The target was tRNA pseudouridine synthase A, a bacterial enzyme that converts uridine to pseudouridine in tRNA. The sequence used may represent just one domain.

Target sequence: MKIKLVIHYDGTRFMGWQRQPGKLTIQGKIEDALYKLYHRNLKIYGASRTDAGVHAKGQVAHFIAPITGAPPKNLAHKINPYLPSDIRIRSAEKVADDFHARESARSKRYEYVILNHPHEISTSLHLWWVTHPLDIVPMNEACQYLLGSHDFSSFQSSGSHSPTPIREIFEAFWKREKDHVIFTIRGSGFLKFMVRNLVGTLTLVGQKKITPLDFKAILEKKNRSDAGATAPACGLTLIEICYA

The site consisted largely of loops, with a short stretch of strand and parts of nearby helices. The binder was a 73-residue helical miniprotein.

Starting binder sequence: EKKKLTEKQLEELKEIAREMAEAIKEAGGDGDELFEFFAEQLKFNLASQGLPPDEIEKVIKELRKTYDEVMKQ

Computed backbone of the complex, before any changes:
């Protein structure tokens, strides 16, 4: 029986989603919980591989449960007691046999949160604090150049195994809610560190260190060294995976 | 004038370091990579807030001491 999980996690204490020998990972903890529940080594398949320290509100995974008969009621409630408090299964439901958490996905949406305030110190592990004033108007002008299908090599970090740097962006914009400056981006998929590299470069636009046209030129040069520094992982949250 | 963490803020971070060490020990892990990654991200975030480098290094040293103490138990 194929089960779809919707997963919430604080990524602070994890070396990312992907299970690695000897590392604390989100996938590893969930697979260990499933072992405790079913006494089987069950593999889960995530829609997005989130990096170390990145959070999620709506990560999606699937697995094949060793269940015969009626679909389980309250399965999320049965898994959660075996998980640490920073990982929660929000829902668990039976899905069609041809569902695949990654391959069936039509889009993925991330948010990046910046606290833009000159005077407070925050130890929050869910935002990036930037003291230099950010102007979201030119940042949003720059985002218009991201829409559609492009070569995103300028925002790809080294060590990627992706066969192509081409991605499609459906939405990209900044909103200010008092001291919170929030980036939203929805796309078909993202290159290694791509969202954090975009944020790091767009903050240069917001600080007026480069113009929106300079940002467009960076995108077109297809050279990572021209882009800004990678923004910290703690500001990034995977919000949802869309299948419709 | 110099920015630094309050005692409450520092204690909150130390508790995270303790919890990391406890989770690593429970899993049978031996790597400090998670703590080092956490420390580097925290340094970057504190620097972005205007903490001077010497204050940042003091914070990291306290967290490492806390982490190491739990790992040795």

Initially, the binder's second helix made most of the contacts, running from the target's M15 and K23 past P232 to W128 and I121. Its first helix touched target residues L24, T123 and L125.

All structures and binding effects described here were computed, and would need confirming by experiment. Each mutant carried one replacement in the binder and was compared with the parent sequence, meaning the best design up to that point.

## Mutant 1: K2E

The change was K2E, and the predicted hold on the target was neither tighter nor looser. This loop position near the binder's N-terminus made no lasting contact with the target as either lysine or glutamate, which probably explains why reversing its charge mattered so little. The parent sequence was kept.

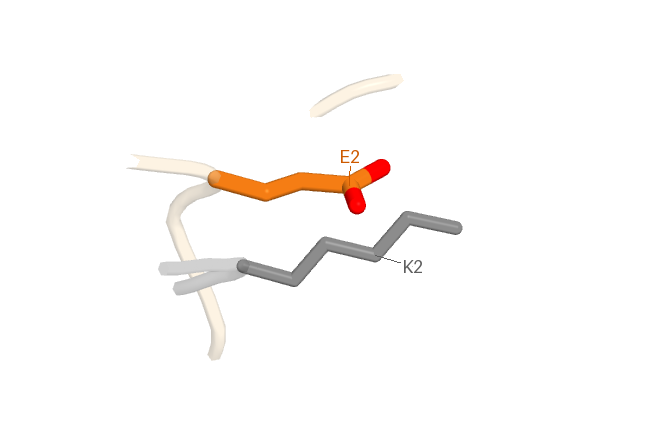
K2E, with no target residue near enough to draw; close-ups show the old side chain in gray, the new in orange and target residues in blue. Only one of the repeated predictions is pictured each time, with dashes for its possible hydrogen bonds; the text goes by what most predictions agree on, which may be fewer bonds.

## Mutant 2: M20K

What M20K did to predicted binding was weaken it. The methionine, in the first helix, had only grazed the target's T12 and R13, and the mutant could not be placed reliably. A positive charge near that arginine may have been unfavorable, but this remained a guess. The lysine was dropped.

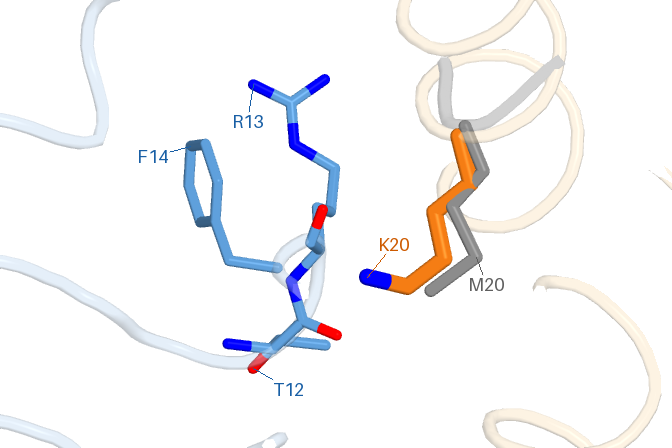
M20K laid onto the parent's pose, near target residues T12, R13 and F14.

## Mutant 3: N45L

With N45L, the modelled complex seemed more tightly bound. The asparagine, in the second helix, had touched the target's W128 and hydrogen-bonded to the backbone of L127 and W129. Leucine gave up those bonds and nestled against W128, W129, P232 and C234. These side chains are largely nonpolar, so covering them was probably worth more than the lost hydrogen bonds. This mutant became the parent sequence.

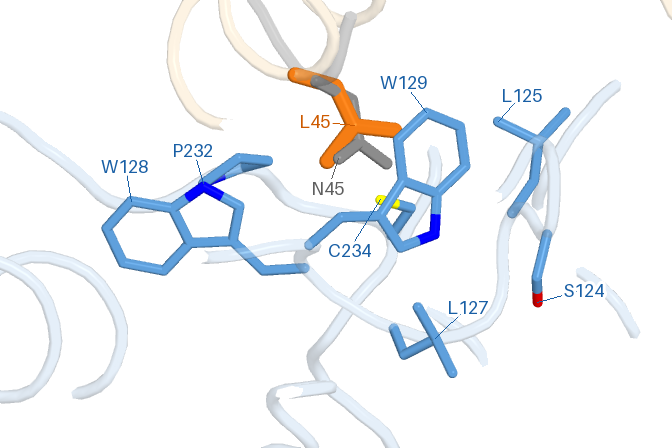
N45L among target residues L127, W128, W129, P232 and C234.

## Mutant 4: Q41E

The Q41E variant showed better predicted binding. Glutamine, one helical turn from the binder's L45, had lain against the target's P232 and C234 and hydrogen-bonded to the backbone of A233 and C234. Glutamate kept the P232 contact and the A233 bond, and added a salt bridge to the target's R196. Nearby, the binder's S48 exchanged a hydrogen bond to target W129 for one to T131.

The two side chains are almost identical in shape, so the new charge pairing was the likeliest source of the gain. Q41E joined N45L in the parent sequence.

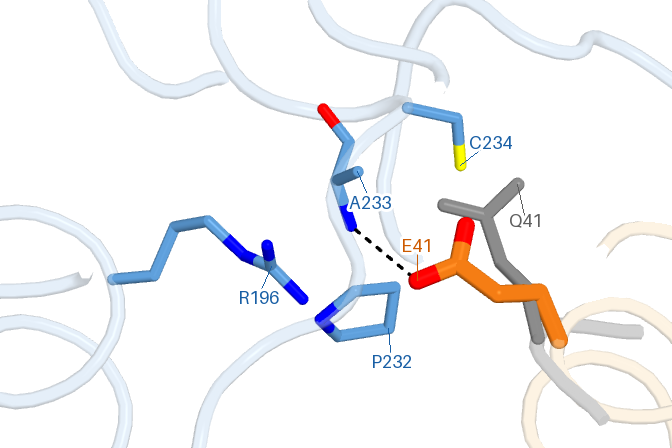
Q41E beside target residues R196, P232, A233 and C234.

## Mutant 5: L13M

The next change, L13M, loosened the binder's predicted hold. Both side chains rested on the target's T123 from the first helix, although a backbone hydrogen bond between binder D30 and target G22 disappeared elsewhere. The local contacts offered no clear explanation; perhaps branched leucine fitted better than flexible methionine. Leucine stayed.

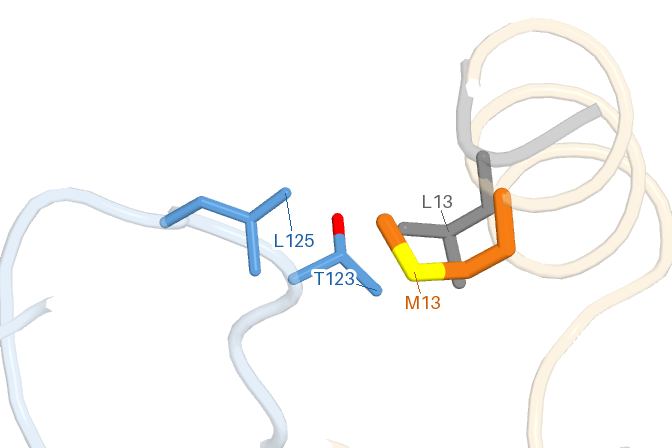
L13M near target residues T123 and L125.

## Mutant 6: E19D

E19D left predicted binding much as it was. The glutamate, in the first helix, had lain against the target's R13 and hydrogen-bonded to it through its own backbone. The shorter aspartate only brushed R13, suggesting that this contact contributed little. The replacement was not adopted.

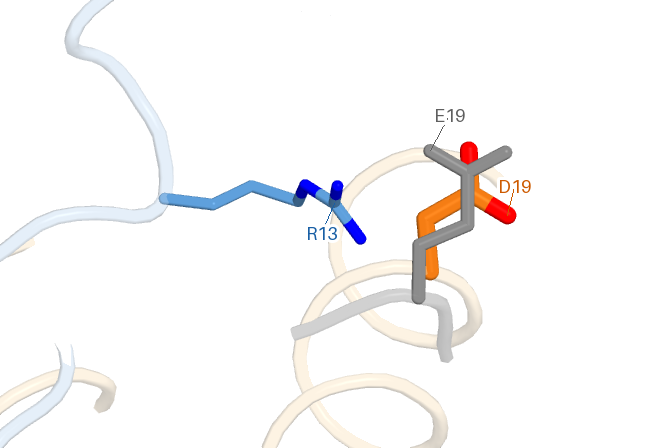
E19D next to target residue R13.

## Mutant 7: E41D

With E41D, the modelled complex seemed far more loosely bound. Aspartate still touched the target's P232, but lost the salt bridge to R196 and the contacts with A233. The binder's S48 also switched back from target T131 to W129. Aspartate carries the same charge on a chain one carbon shorter, so the position apparently required reach as well as charge. Glutamate was retained.

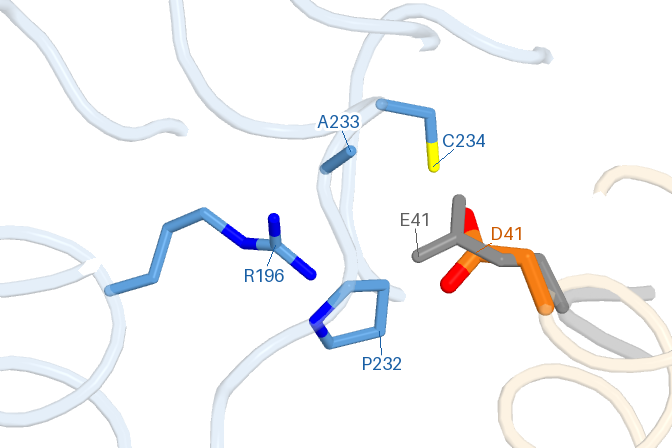
E41D with target residues R196, P232, A233 and C234.

## Mutant 8: L45Q

The L45Q variant showed poorer predicted binding. Glutamine behaved like the original asparagine, touching the target's W128 and hydrogen-bonding to the backbone of L127 and W129, without leucine's contacts to P232 and C234. The bond between binder D30 and target G22 was also lost. Both amides had now fared worse than leucine, supporting the inference that this patch preferred a nonpolar partner. Leucine remained.

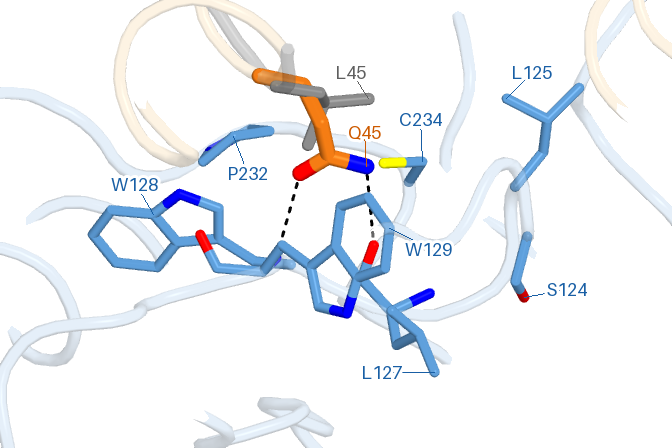
L45Q among target residues L127, W128, W129, P232 and C234.

## Mutant 9: Q49K

The change was Q49K, and the predicted hold became much looser. Glutamine, late in the second helix, had fitted against the target's I121 and W129 while hydrogen-bonding to the backbone of S122. No trustworthy pose emerged for the mutant. A charged lysine may have been costly to bury where a neutral amide had found a partner. The parent sequence stood.

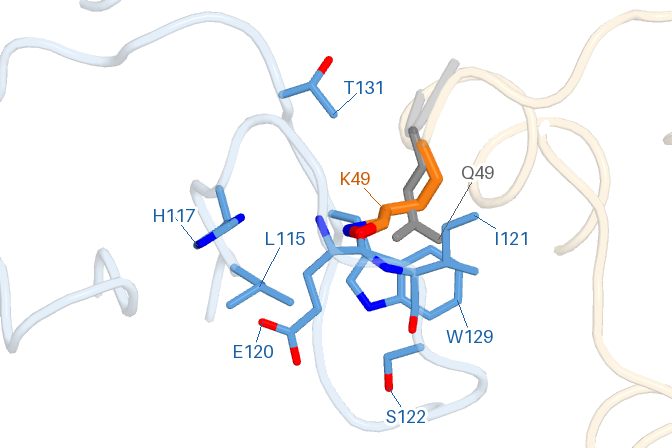
Q49K near target residues E120, I121, S122 and W129.

## Mutant 10: A27I

What A27I did to predicted binding was strengthen it. Alanine, in the first helix, had scarcely reached the target's L24, whereas isoleucine lay against both K23 and L24. The larger side chain plausibly filled a gap beside the leucine and the hydrocarbon part of the lysine. The gain came despite binder K3, I16 and D30 losing contacts with target P118, L125 and G22, respectively. A27I was carried into the parent sequence.

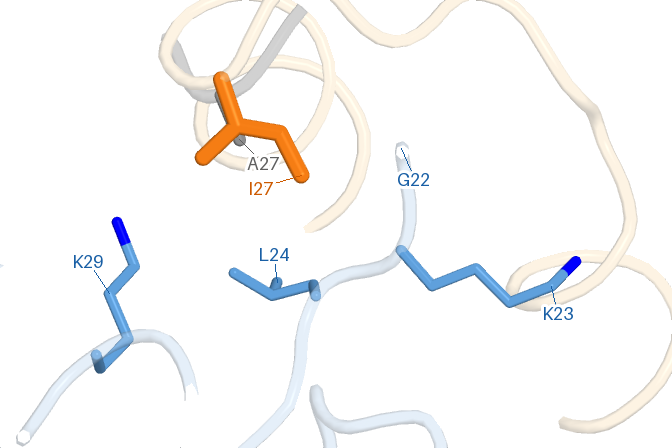
A27I beside target residues G22, K23, L24 and K29.

## Mutant 11: I24V

With I24V, the modelled complex seemed about as tightly bound. The binder's isoleucine, in the first helix, had only skimmed the target's L24, and the smaller valine made no persistent contact. Binder I16 meanwhile regained target L125. Little had apparently depended on the missing carbon, and the parent sequence was unchanged.

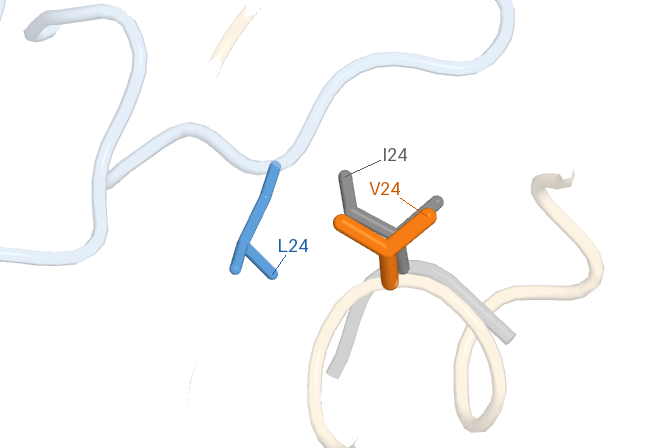
The binder's I24V near the target's L24.

## Mutant 12: L34D

The L34D variant showed poorer predicted binding. Leucine, in the second helix, had covered the target's R13, F14 and M15. Of these, aspartate kept only M15, and it added a hydrogen bond to the backbone of target L24. Other contacts shifted: binder F37 gained target M15, for example, while binder F38 and E41 lost target L125 and P232, respectively. Trading nonpolar cover for a partly buried charge probably cost more than the new bond returned. Leucine was kept.

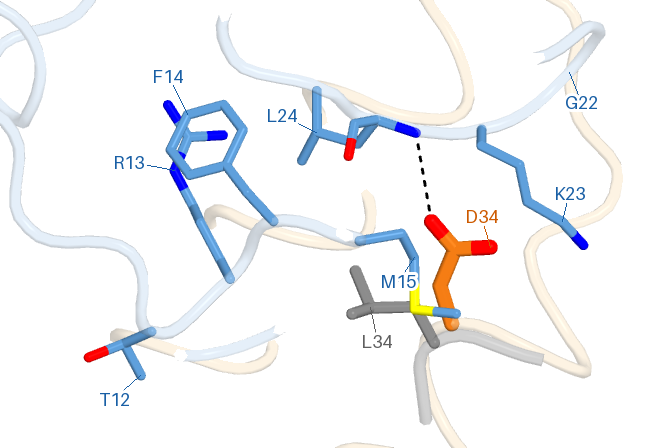
L34D with target residues R13, F14, M15 and L24.

## Mutant 13: E41Y

The next change, E41Y, greatly loosened the predicted hold. Tyrosine touched the target's A233 and C234 and hydrogen-bonded to the C234 backbone, but the R196 salt bridge was gone. Binder L34 also lost target R13 and F14, and binder F38 lost target L125. The ring seemed both to remove the charge pairing and to disturb the helix's seating. Glutamate stayed.

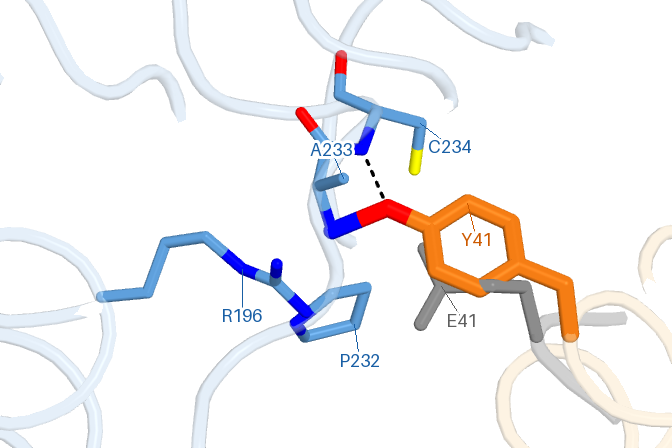
E41Y beside target residues R196, P232, A233 and C234.

## Mutant 14: E26V

E26V weakened predicted binding. Glutamate, in the first helix, had formed a salt bridge with the target's K29. Valine found no regular partner, although binder I24 settled against target L24. The missing charge pair was the simplest explanation, and valine's modest tendency to form helices may have contributed. The replacement was discarded.

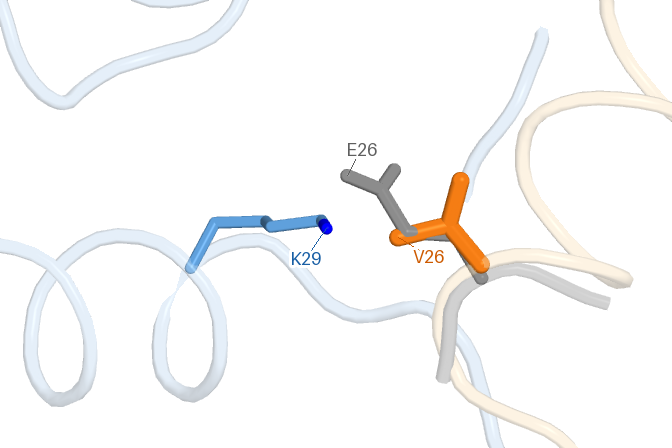
E26V near target residue K29.

## Mutant 15: A23L

With A23L, the modelled complex seemed more loosely bound. Alanine, in the first helix, already touched the target's L24. Leucine kept that contact and reached target R13, while binder I24 and L34 also met target L24. These added contacts did not account for the decline, though crowding was one possibility. Alanine was retained.

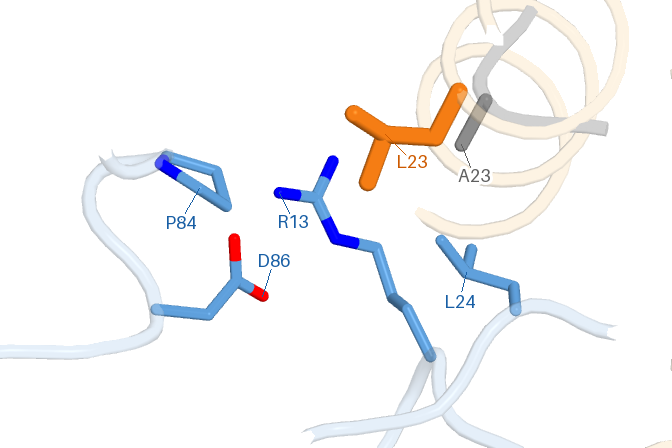
A23L among target residues R13, L24, P84 and D86.

## Mutant 16: E33G

The E33G variant showed poorer predicted binding. Glutamate, in the second helix, had rested against the target's M15 and formed a salt bridge with K23. Glycine left only a faint contact with M15, and neighboring binder L34 lost target F14. The lost interactions and glycine's tendency to destabilize helices could both have mattered. The parent sequence was kept.

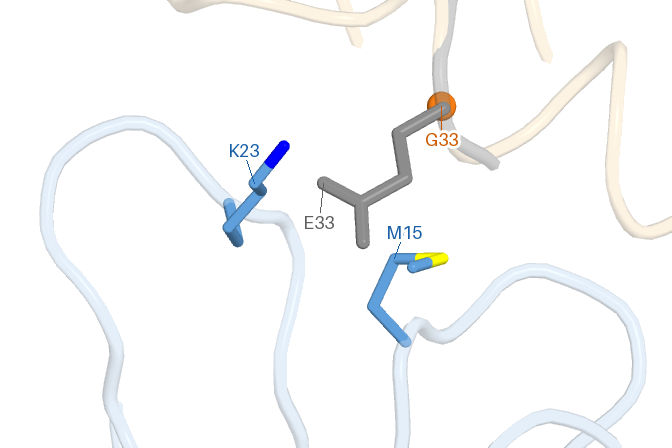
E33G with target residues M15 and K23.

## Mutant 17: L46F

The change was L46F, and the predicted hold was tighter. Leucine, in the second helix, had made no sustained contact with the target, but phenylalanine reached its T123. Binder E41 also gained a hydrogen bond to the backbone of target C234, while binder E12 and F38 lost contacts with target T123 and L125, respectively. The ring may have extended the buried surface or seated the helix better. L46F entered the parent sequence.

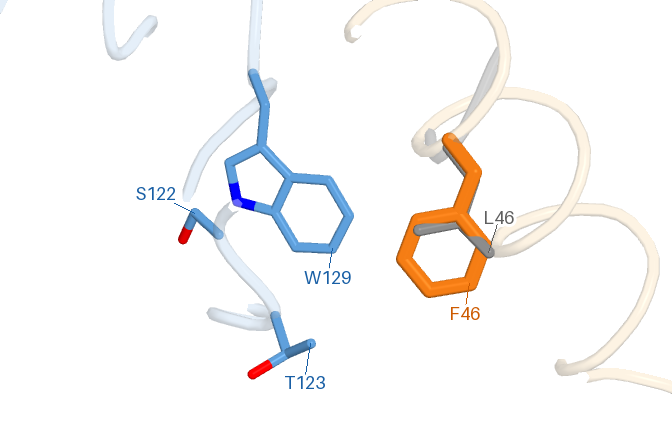
L46F near target residues S122, T123 and W129.

## Mutant 18: E41F

What E41F did to predicted binding was weaken it sharply. Glutamate had paired with the target's R196, touched P232 and A233, and hydrogen-bonded to the backbone of A233 and C234. The mutant's placement was too uncertain to interpret, but phenylalanine's side chain could offer neither the charge nor those hydrogen bonds. Glutamate remained.

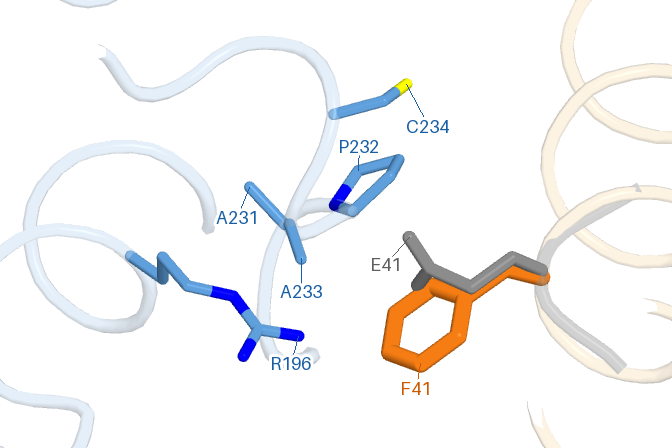
E41F laid onto the parent's pose, near target residues R196, P232, A233 and C234.

## The resulting design

The best design overall was A27I+Q41E+N45L+L46F. It had a confidently modelled interface and was predicted to bind far better than the starting binder.

Final binder sequence: EKKKLTEKQLEELKEIAREMAEAIKEIGGDGDELFEFFAEELKFLFASQGLPPDEIEKVIKELRKTYDEVMKQ

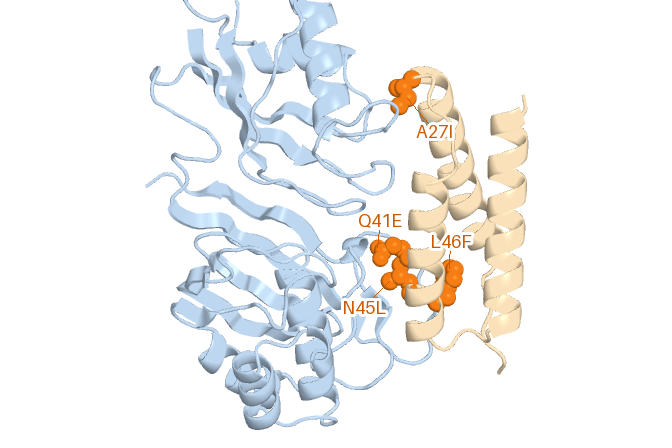
The final complex, with the target in pale blue, the binder in pale orange and the side chains that differ from the start as orange spheres.

The predictions favored an interface carried mainly by the binder's second helix. Position 41 was best served by glutamate, which had both the charge and the length to pair with target R196. Position 45 favored leucine against the target's W128, P232 and C234, and position 34 favored leucine over R13, F14 and M15. Position 49 suited a neutral glutamine that could hydrogen-bond to the backbone of target S122.

Around this core, the models favored larger nonpolar side chains where the originals fell short: isoleucine at 27 beside target K23 and L24, and phenylalanine at 46 against target T123. They also favored keeping glutamates at 26 and 33, opposite target K29 and K23, and leucine at 13.

The predictions argued against aspartate or aromatic rings at binder position 41, amides at 45, aspartate at 34, lysine at 20 or 49, and leucine in place of the small alanine at 23.